Researcher: The target is the protein component of ribonuclease P: MIRETRLRRREDFQRVLSAGRSKSDSLLILKTAPGSTESSRIGIVTSKKLGCAVVRNRVRRRLREILRKAEIKNSIDAVFIARSSAASVPFAELEASACNLMKRVGLVSS

The starting binder is: QPPIDFENISLEEMASFLINNMTPGALETAMDFYVVAKEKGDKKGQKAMAKAVKKIAKKYGLEYKLQ

Predicted complex (target, then binder):
């Protein structure tokens, strides 16, 4: 069975992007808001100037892999925003960044 | 209306989205995207975000600093 864990709706992105809760480092910005559903939902912003479609898809794919392995708490909606350096680092560095930020915002227990 | 493709959004489009949906919390997000635009040399995105920052800050009486 496949569960939807992606933030997709305009209104849900609006709420998270406007909530004013975030942590960041040199690779990523992670914004959160209380979720409106039991399952947490996570969106990814890879703006057009981050790179061509292949580059943006790779960053998103790598982030989704990291999220799939994480023990994400219930009822939190979140958005990852990729900074320019996220497109050019090894997977292990991206993973360390994402995991650290998720701990700092309380999206994972630790 | 169809879902917005936030995964492939231009920063001009993002700025419009934030302006059309202003809250006090959107100021920090506009500031974050301003930095993202500046890092990539996205001049149009940078201008659009600076405008969004100014409009949101004015509406809510908030302070901000742009470089």
């Amino acid at each position: 069975m496949i569960r939807e864990t992606r933030l997709r709706r305009r209104e849900d992105f609006q709420r998270v992007l406007s909530a004013g809760r975030s942590k960041s480092d040199s690779l990523l910005i992670l914004k959160t808001a209380p979720g409106s559903t039991e399952s947490s939902r996570i969106g990814i912003v890879t703006s057009k100037k981050l790179g061509c479609a292949v580059v943006r898809n790779r960053v998103r794919r790598r982030l989704r892999e990291i999220l799939r392995k994480a023990e994400i708490k219930n009822s939190i909606d979140a958005v990852f925003i990729a900074r320019s350096s996220a497109a050019s680092v090894p997977f292990a560095e991206l993973e360390a960044s994402a995991c650290n930020l998720m701990k700092r915002v309380g999206l994972v227990s630790s | 209306q169809p879902p917005i493709d936030f995964e492939n959004i231009s920063l001009e489009e993002m700025a419009s989205f934030l302006i059309n949906n202003m809250t006090p919390g959107a100021l920090e997000t506009a500031m974050d995207f301003y930095v993202v635009a500046k890092e990539k040399g996205d001049k149009k995105g940078q201008k659009a975000m600076a405008k969004a920052v100014k409009k949101i800050a004015k509406k809510y009486g908030l302070e901000y600093k742009l470089q």

Where does it sit?

Modeller: Its opening loop runs past the target's Arg10, Phe13, Thr46 and Arg60. Its first helix lies against the target's Gln14, Leu17 and Val45, and its second reaches across Lys31, Ile81 and Arg83. The site mixes hydrophobic patches with many positive charges. Every structure and effect on binding here is a model's prediction, presumably a fair guess, and none is measured.

Researcher: What happens with glutamate 7 to aspartate and glutamate 39 to histidine?

Modeller: The predicted effect is strongly negative. Asp7 keeps the salt bridge to the target's Arg60, but His39 loses the one to Arg83. That lost charge pair may matter, though the two mutations cannot be separated.

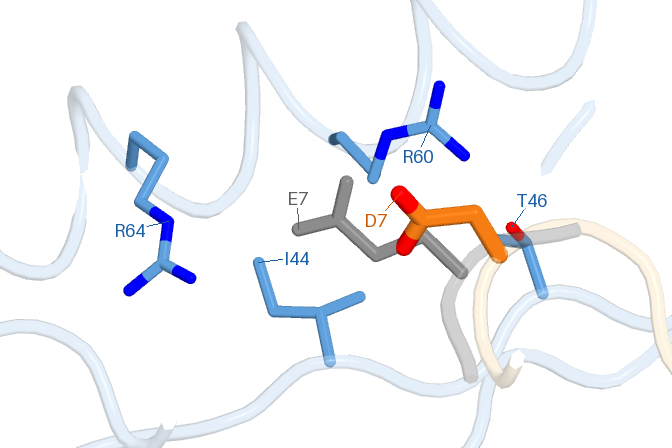
Glutamate 7 to aspartate near the target's Thr46 and Arg60, with the old side chain gray, the new one orange and target residues blue, as in all close-ups. In every panel, a dashed line is a polar contact in that particular model; some don't hold up in repeat predictions, and the text doesn't count them.

Researcher: And glutamate 28 to valine?

Modeller: It ranks about level, so the starting design stays the running best. A hydrogen bond to the target's Ser22 gives way to contact with Gly20. The binder's Asp32 picks up Ser22, which may compensate.

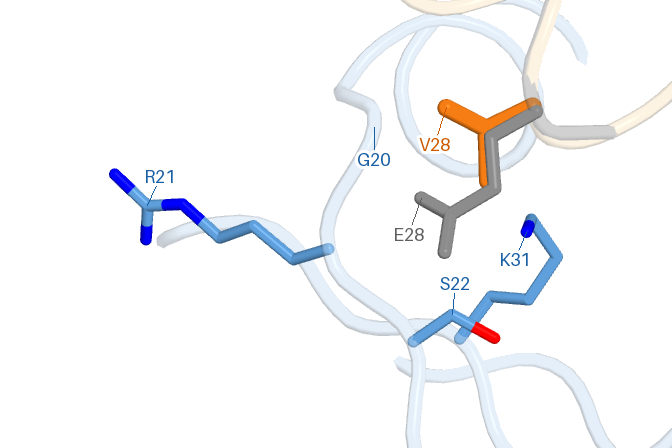
Glutamate 28 to valine, with the target's Gly20, Ser22 and Lys31.

Researcher: How about glutamate 7 to threonine, phenylalanine 17 to tryptophan and aspartate 42 to tyrosine?

Modeller: That candidate scores far below the running best. Salt bridges to the target's Arg60 and Lys49 disappear, and Trp17 trades the target's Arg10 for Leu17. Removing acids probably suits this basic surface poorly.

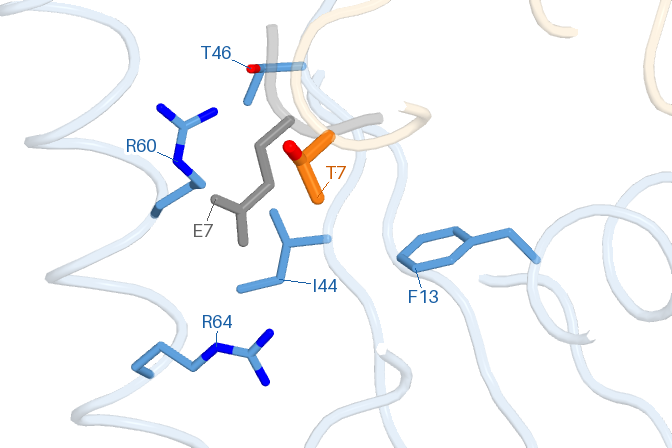
Glutamate 7 to threonine, with the target's Thr46, Arg60 and Arg64.

Researcher: What of phenylalanine 6 to valine, valine 36 to serine and lysine 40 to isoleucine?

Modeller: It ranks much lower, and the model cannot place the binder reliably. Phe6 normally rests against the target's Phe13, and Lys40 against Lys49, Leu50 and Ser84, while Val36 only grazes the target. Shorter side chains may leave gaps at both ends of the site.

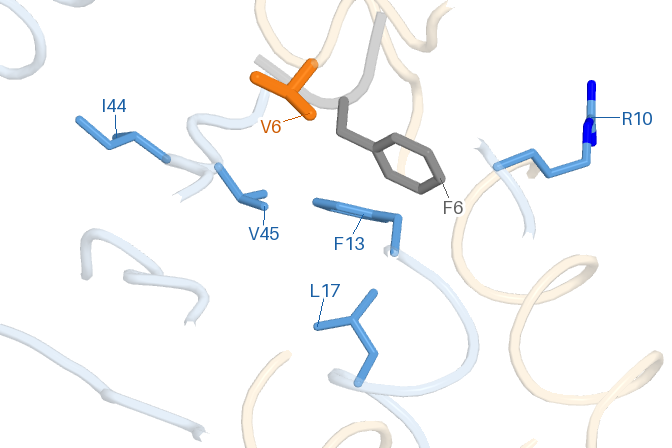
Phenylalanine 6 to valine, with the target's Arg10, Phe13 and Val45.

Researcher: Suppose we take leucine 11 to arginine and glutamate 28 to phenylalanine?

Modeller: The predicted effect is heavily negative, with no dependable arrangement of the complex. Leu11 ordinarily meets the target's Ser47, just before Lys48 and Lys49, so arginine might be repelled. The bulky ring replacing Glu28, near the target's Ser22, could also contribute.

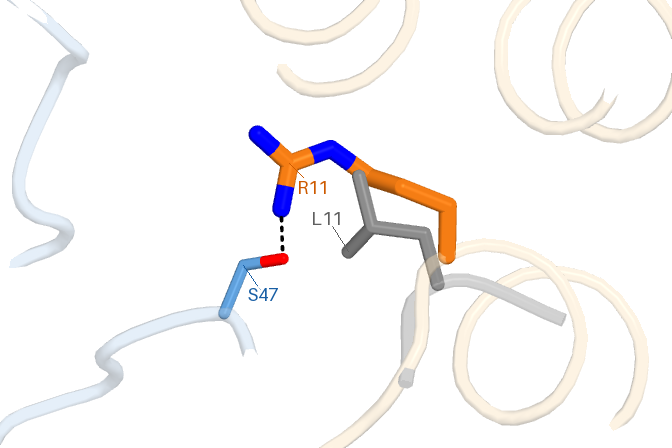
Leucine 11 to arginine, beside the target's Ser47.

Researcher: What does threonine 29 to serine do?

Modeller: It scores above the starting design and becomes the running best. Serine keeps the hydrogen bonds to the target's Lys31 and Leu17 backbone, but no longer presses against Lys31. The hydroxyl seems to be the useful part, and dropping the methyl may ease the fit.

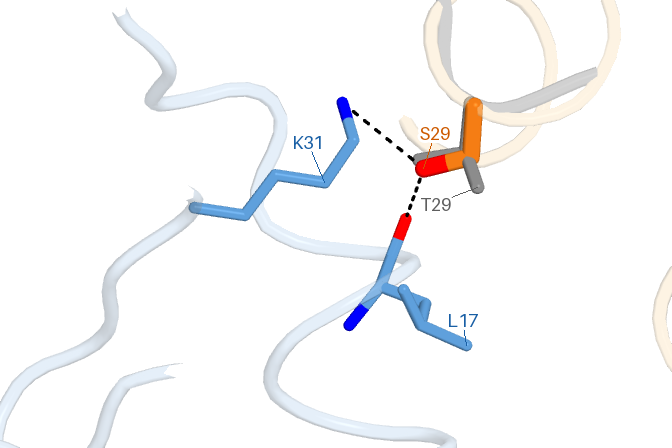
Threonine 29 to serine, with the target's Leu17 and Lys31.

Researcher: And valine 35 to glutamine with glutamate 39 to asparagine?

Modeller: This ranks lower. Position 35 only brushes the target's Arg83 with either side chain, while neutral Asn39 gives up the salt bridge to it. As with histidine there, the missing charge is a likely cause.

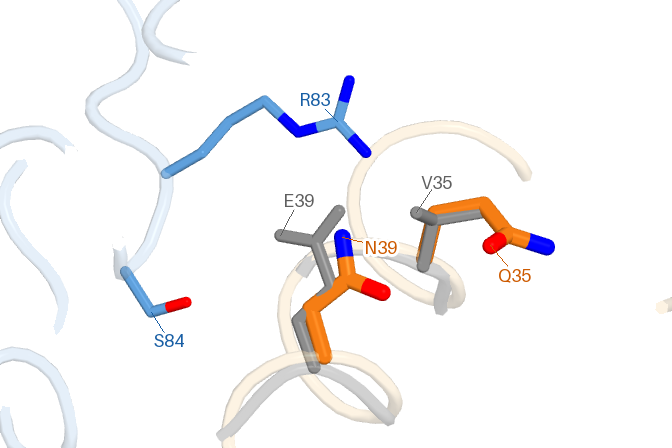
Valine 35 to glutamine and glutamate 39 to asparagine, with the target's Arg83 and Ser84.

Researcher: How do leucine 11 to tyrosine, leucine 18 to tyrosine and alanine 26 to isoleucine fare?

Modeller: Together they score far below the running best, and the binder's placement becomes uncertain. Leu11 meets the target's Ser47, while Leu18 and Ala26 skim its Leu17. Enlarging all three may crowd the interface or disturb the binder's fold.

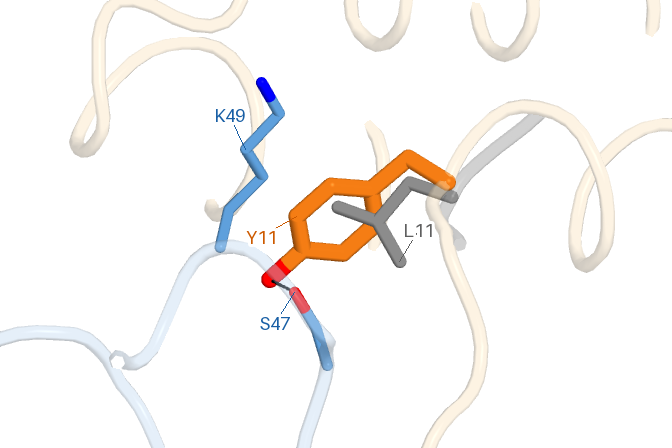
Leucine 11 to tyrosine, with the target's Ser47 and Lys49.

Researcher: What about asparagine 8 to isoleucine, glutamate 28 to asparagine and lysine 40 to arginine?

Modeller: The candidate ranks far lower, with no trustworthy complex to inspect. Isoleucine cannot reproduce Asn8's side-chain hydrogen bonding, which may cost the link to the target's Arg56. The other mutations alter contacts with the target's Ser22, Lys49 and Leu50, so the cause stays open.

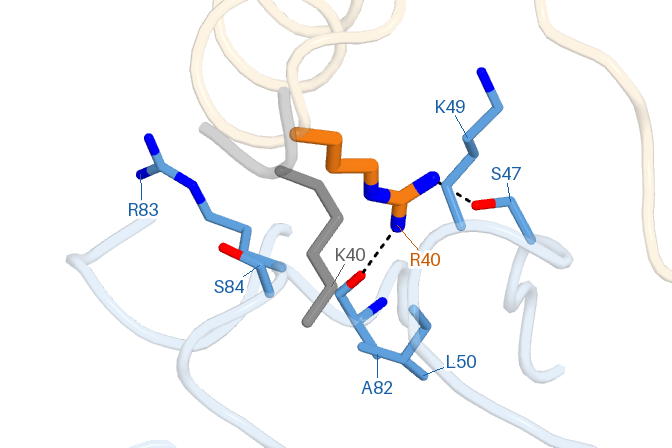
Lysine 40 to arginine, with the target's Lys49, Leu50 and Ser84.

Researcher: And leucine 11 to tyrosine alone?

Modeller: The predicted effect is negative, though milder than in the earlier trio. Tyr11 still meets the target's Ser47, but the binder's Phe33 loses contact with the target's Val45. The rigid ring may nudge neighbouring side chains out of place.

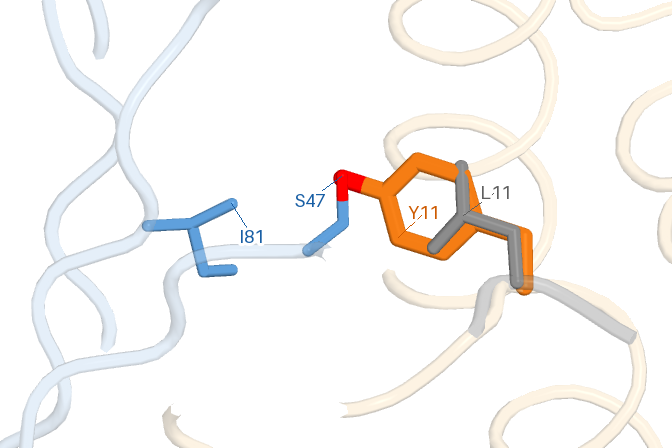
Leucine 11 to tyrosine, with the target's Ser47 and Ile81.

Researcher: What comes of phenylalanine 17 to histidine and asparagine 21 to valine?

Modeller: They score far below the running best. His17 gains a hydrogen bond to the target's Gln14 as Val21 loses one. Elsewhere, the binder's Ser29 and Thr23 lose close contact with the target's Leu17 and Ser18. A smaller, more polar ring may seat this region less well, but valine could share the blame.

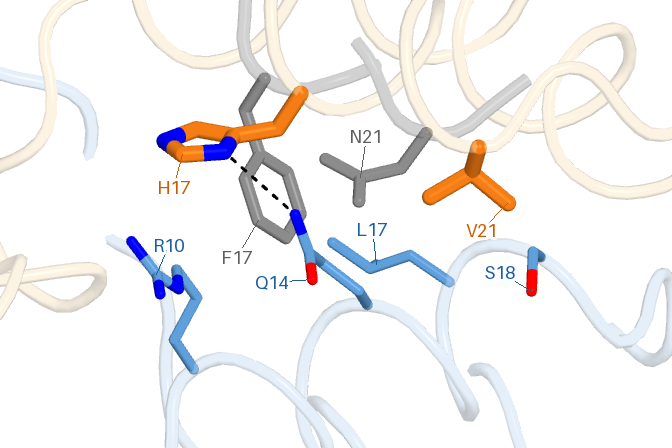
Phenylalanine 17 to histidine and asparagine 21 to valine, with the target's Arg10, Gln14, Leu17 and Ser18.

Researcher: How about asparagine 20 to glutamate and methionine 49 to glutamine?

Modeller: The pair ranks higher and is carried forward. Asn20 has no lasting target contact, whereas Glu20 forms a salt bridge with the target's Arg10, which also gains hydrogen bonds from the binder's Gln1 and Pro2 backbone. Position 49, in the third helix, stays off the interface. The new charge pair is the likelier explanation, though it is not isolated.

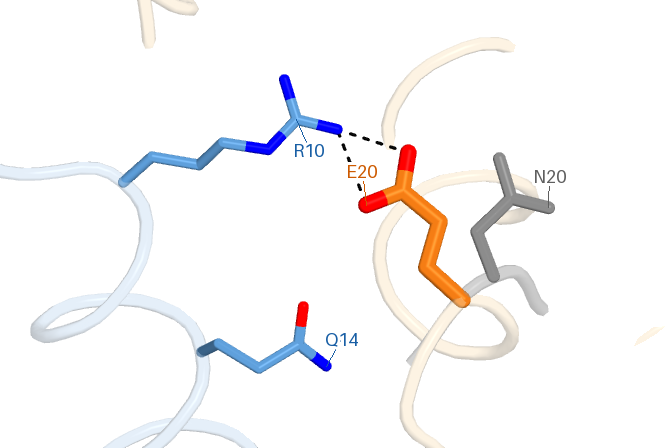
Asparagine 20 to glutamate, with the target's Arg10 and Gln14.

Researcher: What about proline 2 to aspartate, phenylalanine 6 to methionine and glycine 25 to threonine?

Modeller: The predicted effect is sharply negative. Asp2 lets go of the target's Arg10. Met6 keeps Phe13 but loses Val45 and the backbone bond to Thr46, and the binder's Ile9 loses its backbone bond to Lys48. Thr25 gains a bond to the target's Ser18 backbone, which apparently cannot offset the rearranged opening loop.

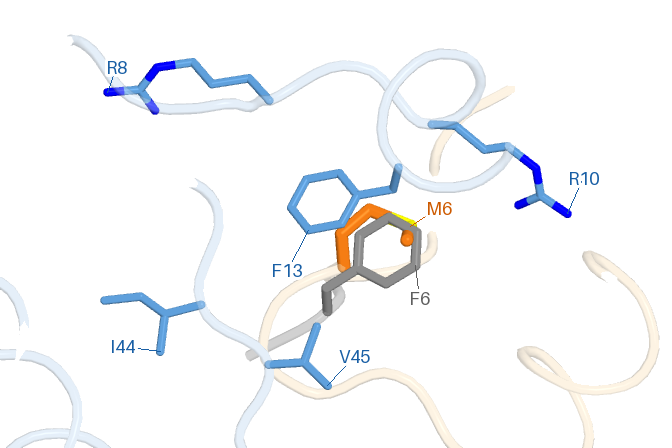
Phenylalanine 6 to methionine, with the target's Arg10, Phe13 and Val45.

Researcher: And phenylalanine 17 to leucine, alanine 26 to methionine and serine 29 to leucine?

Modeller: This ranks far lower, and the model settles on no convincing placement. The mutations remove a ring lying across the target's Arg10, Phe13, Gln14 and Leu17, add bulk beside Ser18, and delete the hydroxyl bonded to Lys31 and the Leu17 backbone. Any of these could contribute.

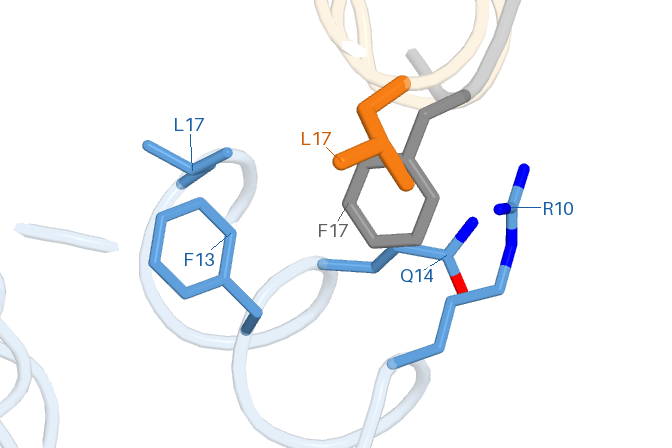
Phenylalanine 17 to leucine, with the target's Arg10, Phe13, Gln14 and Leu17.

Researcher: How does aspartate 32 to histidine do alongside lysine 40 to arginine?

Modeller: It scores far below the running best. His32 still touches the target's Ile29 but loses the salt bridge to Lys31, which the binder's Glu28 takes over. Arg40 adds hydrogen bonds to the target's Ser47 and Ala82 backbone, yet the distant Phe6 loses Val45 and Thr46. The binder may be shifting as a whole.

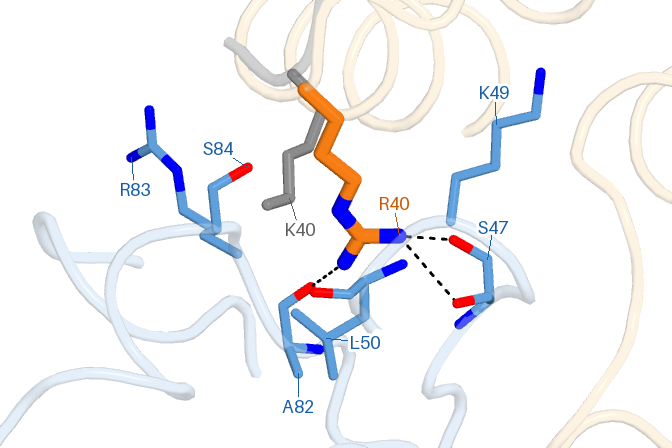
Lysine 40 to arginine, with the target's Ser47, Lys49, Leu50 and Ala82.

Researcher: What happens with leucine 11 to methionine, alanine 26 to leucine and valine 35 to threonine?

Modeller: The predicted effect is positive, making this the running best. Leu26 reaches the target's Leu17 as well as Ser18, Met11 keeps Ser47, and Thr35 stays peripheral. The binder's Glu7 also gains a salt bridge to Arg64. Better hydrophobic contact at 26 is plausible, but unproven: isoleucine and methionine there appear in poorly ranked combinations, so size alone is no guide.

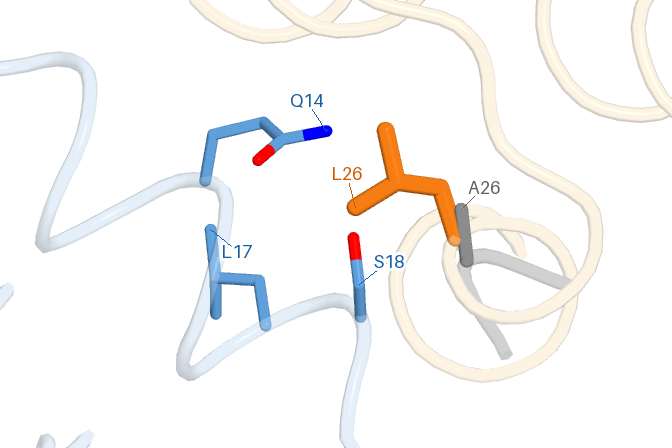
Alanine 26 to leucine, with the target's Gln14, Leu17 and Ser18.

Researcher: And glutamate 7 to arginine with phenylalanine 33 to tyrosine?

Modeller: That ranks lower. Arg7 keeps its backbone bonds but loses the salt bridges to the target's Arg60 and Arg64, putting a positive charge beside Arg60. Tyr33 keeps the target's Ile81 and trades Leu17 for Val45. Repulsion is a reasonable suspect, though the added hydroxyl may also matter.

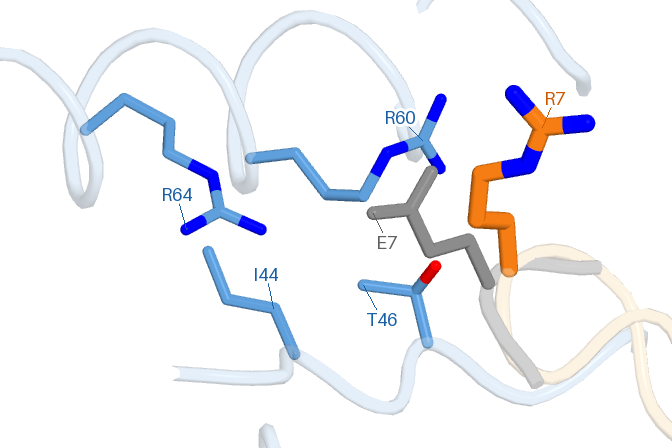
Glutamate 7 to arginine, with the target's Thr46, Arg60 and Arg64.

Researcher: Which design comes out best overall?

Modeller: The one carrying Met11, Glu20, Leu26, Ser29, Thr35 and Gln49. It ranks far higher than the start, with a confidently predicted interface: QPPIDFENISMEEMASFLIENMTPGLLESAMDFYTVAKEKGDKKGQKAQAKAVKKIAKKYGLEYKLQ

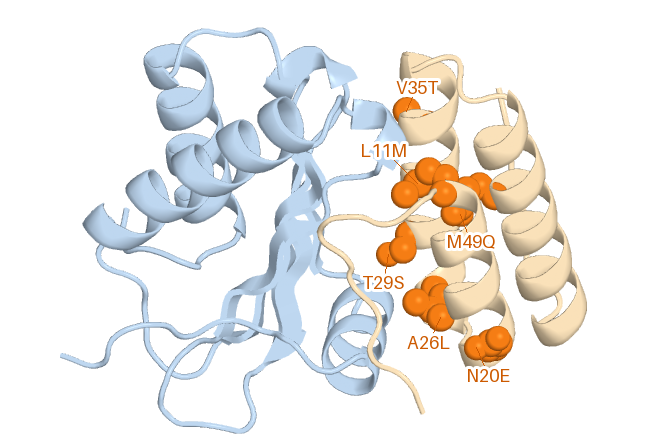
The whole final complex, with the target pale blue, the binder pale orange and side chains that differ from the start as orange spheres.

Researcher: So what does this target want from a binder?

Modeller: The predictions favor acids facing its positive charges: the binder's Glu7 against Arg60 and Arg64, Glu20 against Arg10, Asp32 against Lys31 and Glu39 against Arg83. They also favor an opening loop whose backbone bonds to the target's Thr46 and Lys48, with the binder's Asn8 reaching Arg56.

Phenylalanines at binder positions 6, 17 and 33 supply the hydrophobic contact, meeting the target's Phe13, Arg10 and Gln14, and Leu17 and Ile81, respectively. Around them, the predictions favor a small hydroxyl at 29, leucine at 26, a flexible nonpolar chain at 11 and lysine at 40. Position 28 tolerates valine.

They disfavor tyrosine at 11, replacing the phenylalanines, and removing or reversing the acids at 7, 32 and 39. Only serine at 29, valine at 28 and tyrosine at 11 are assessed alone, so the other preferences are inferences from contacts and combined mutations.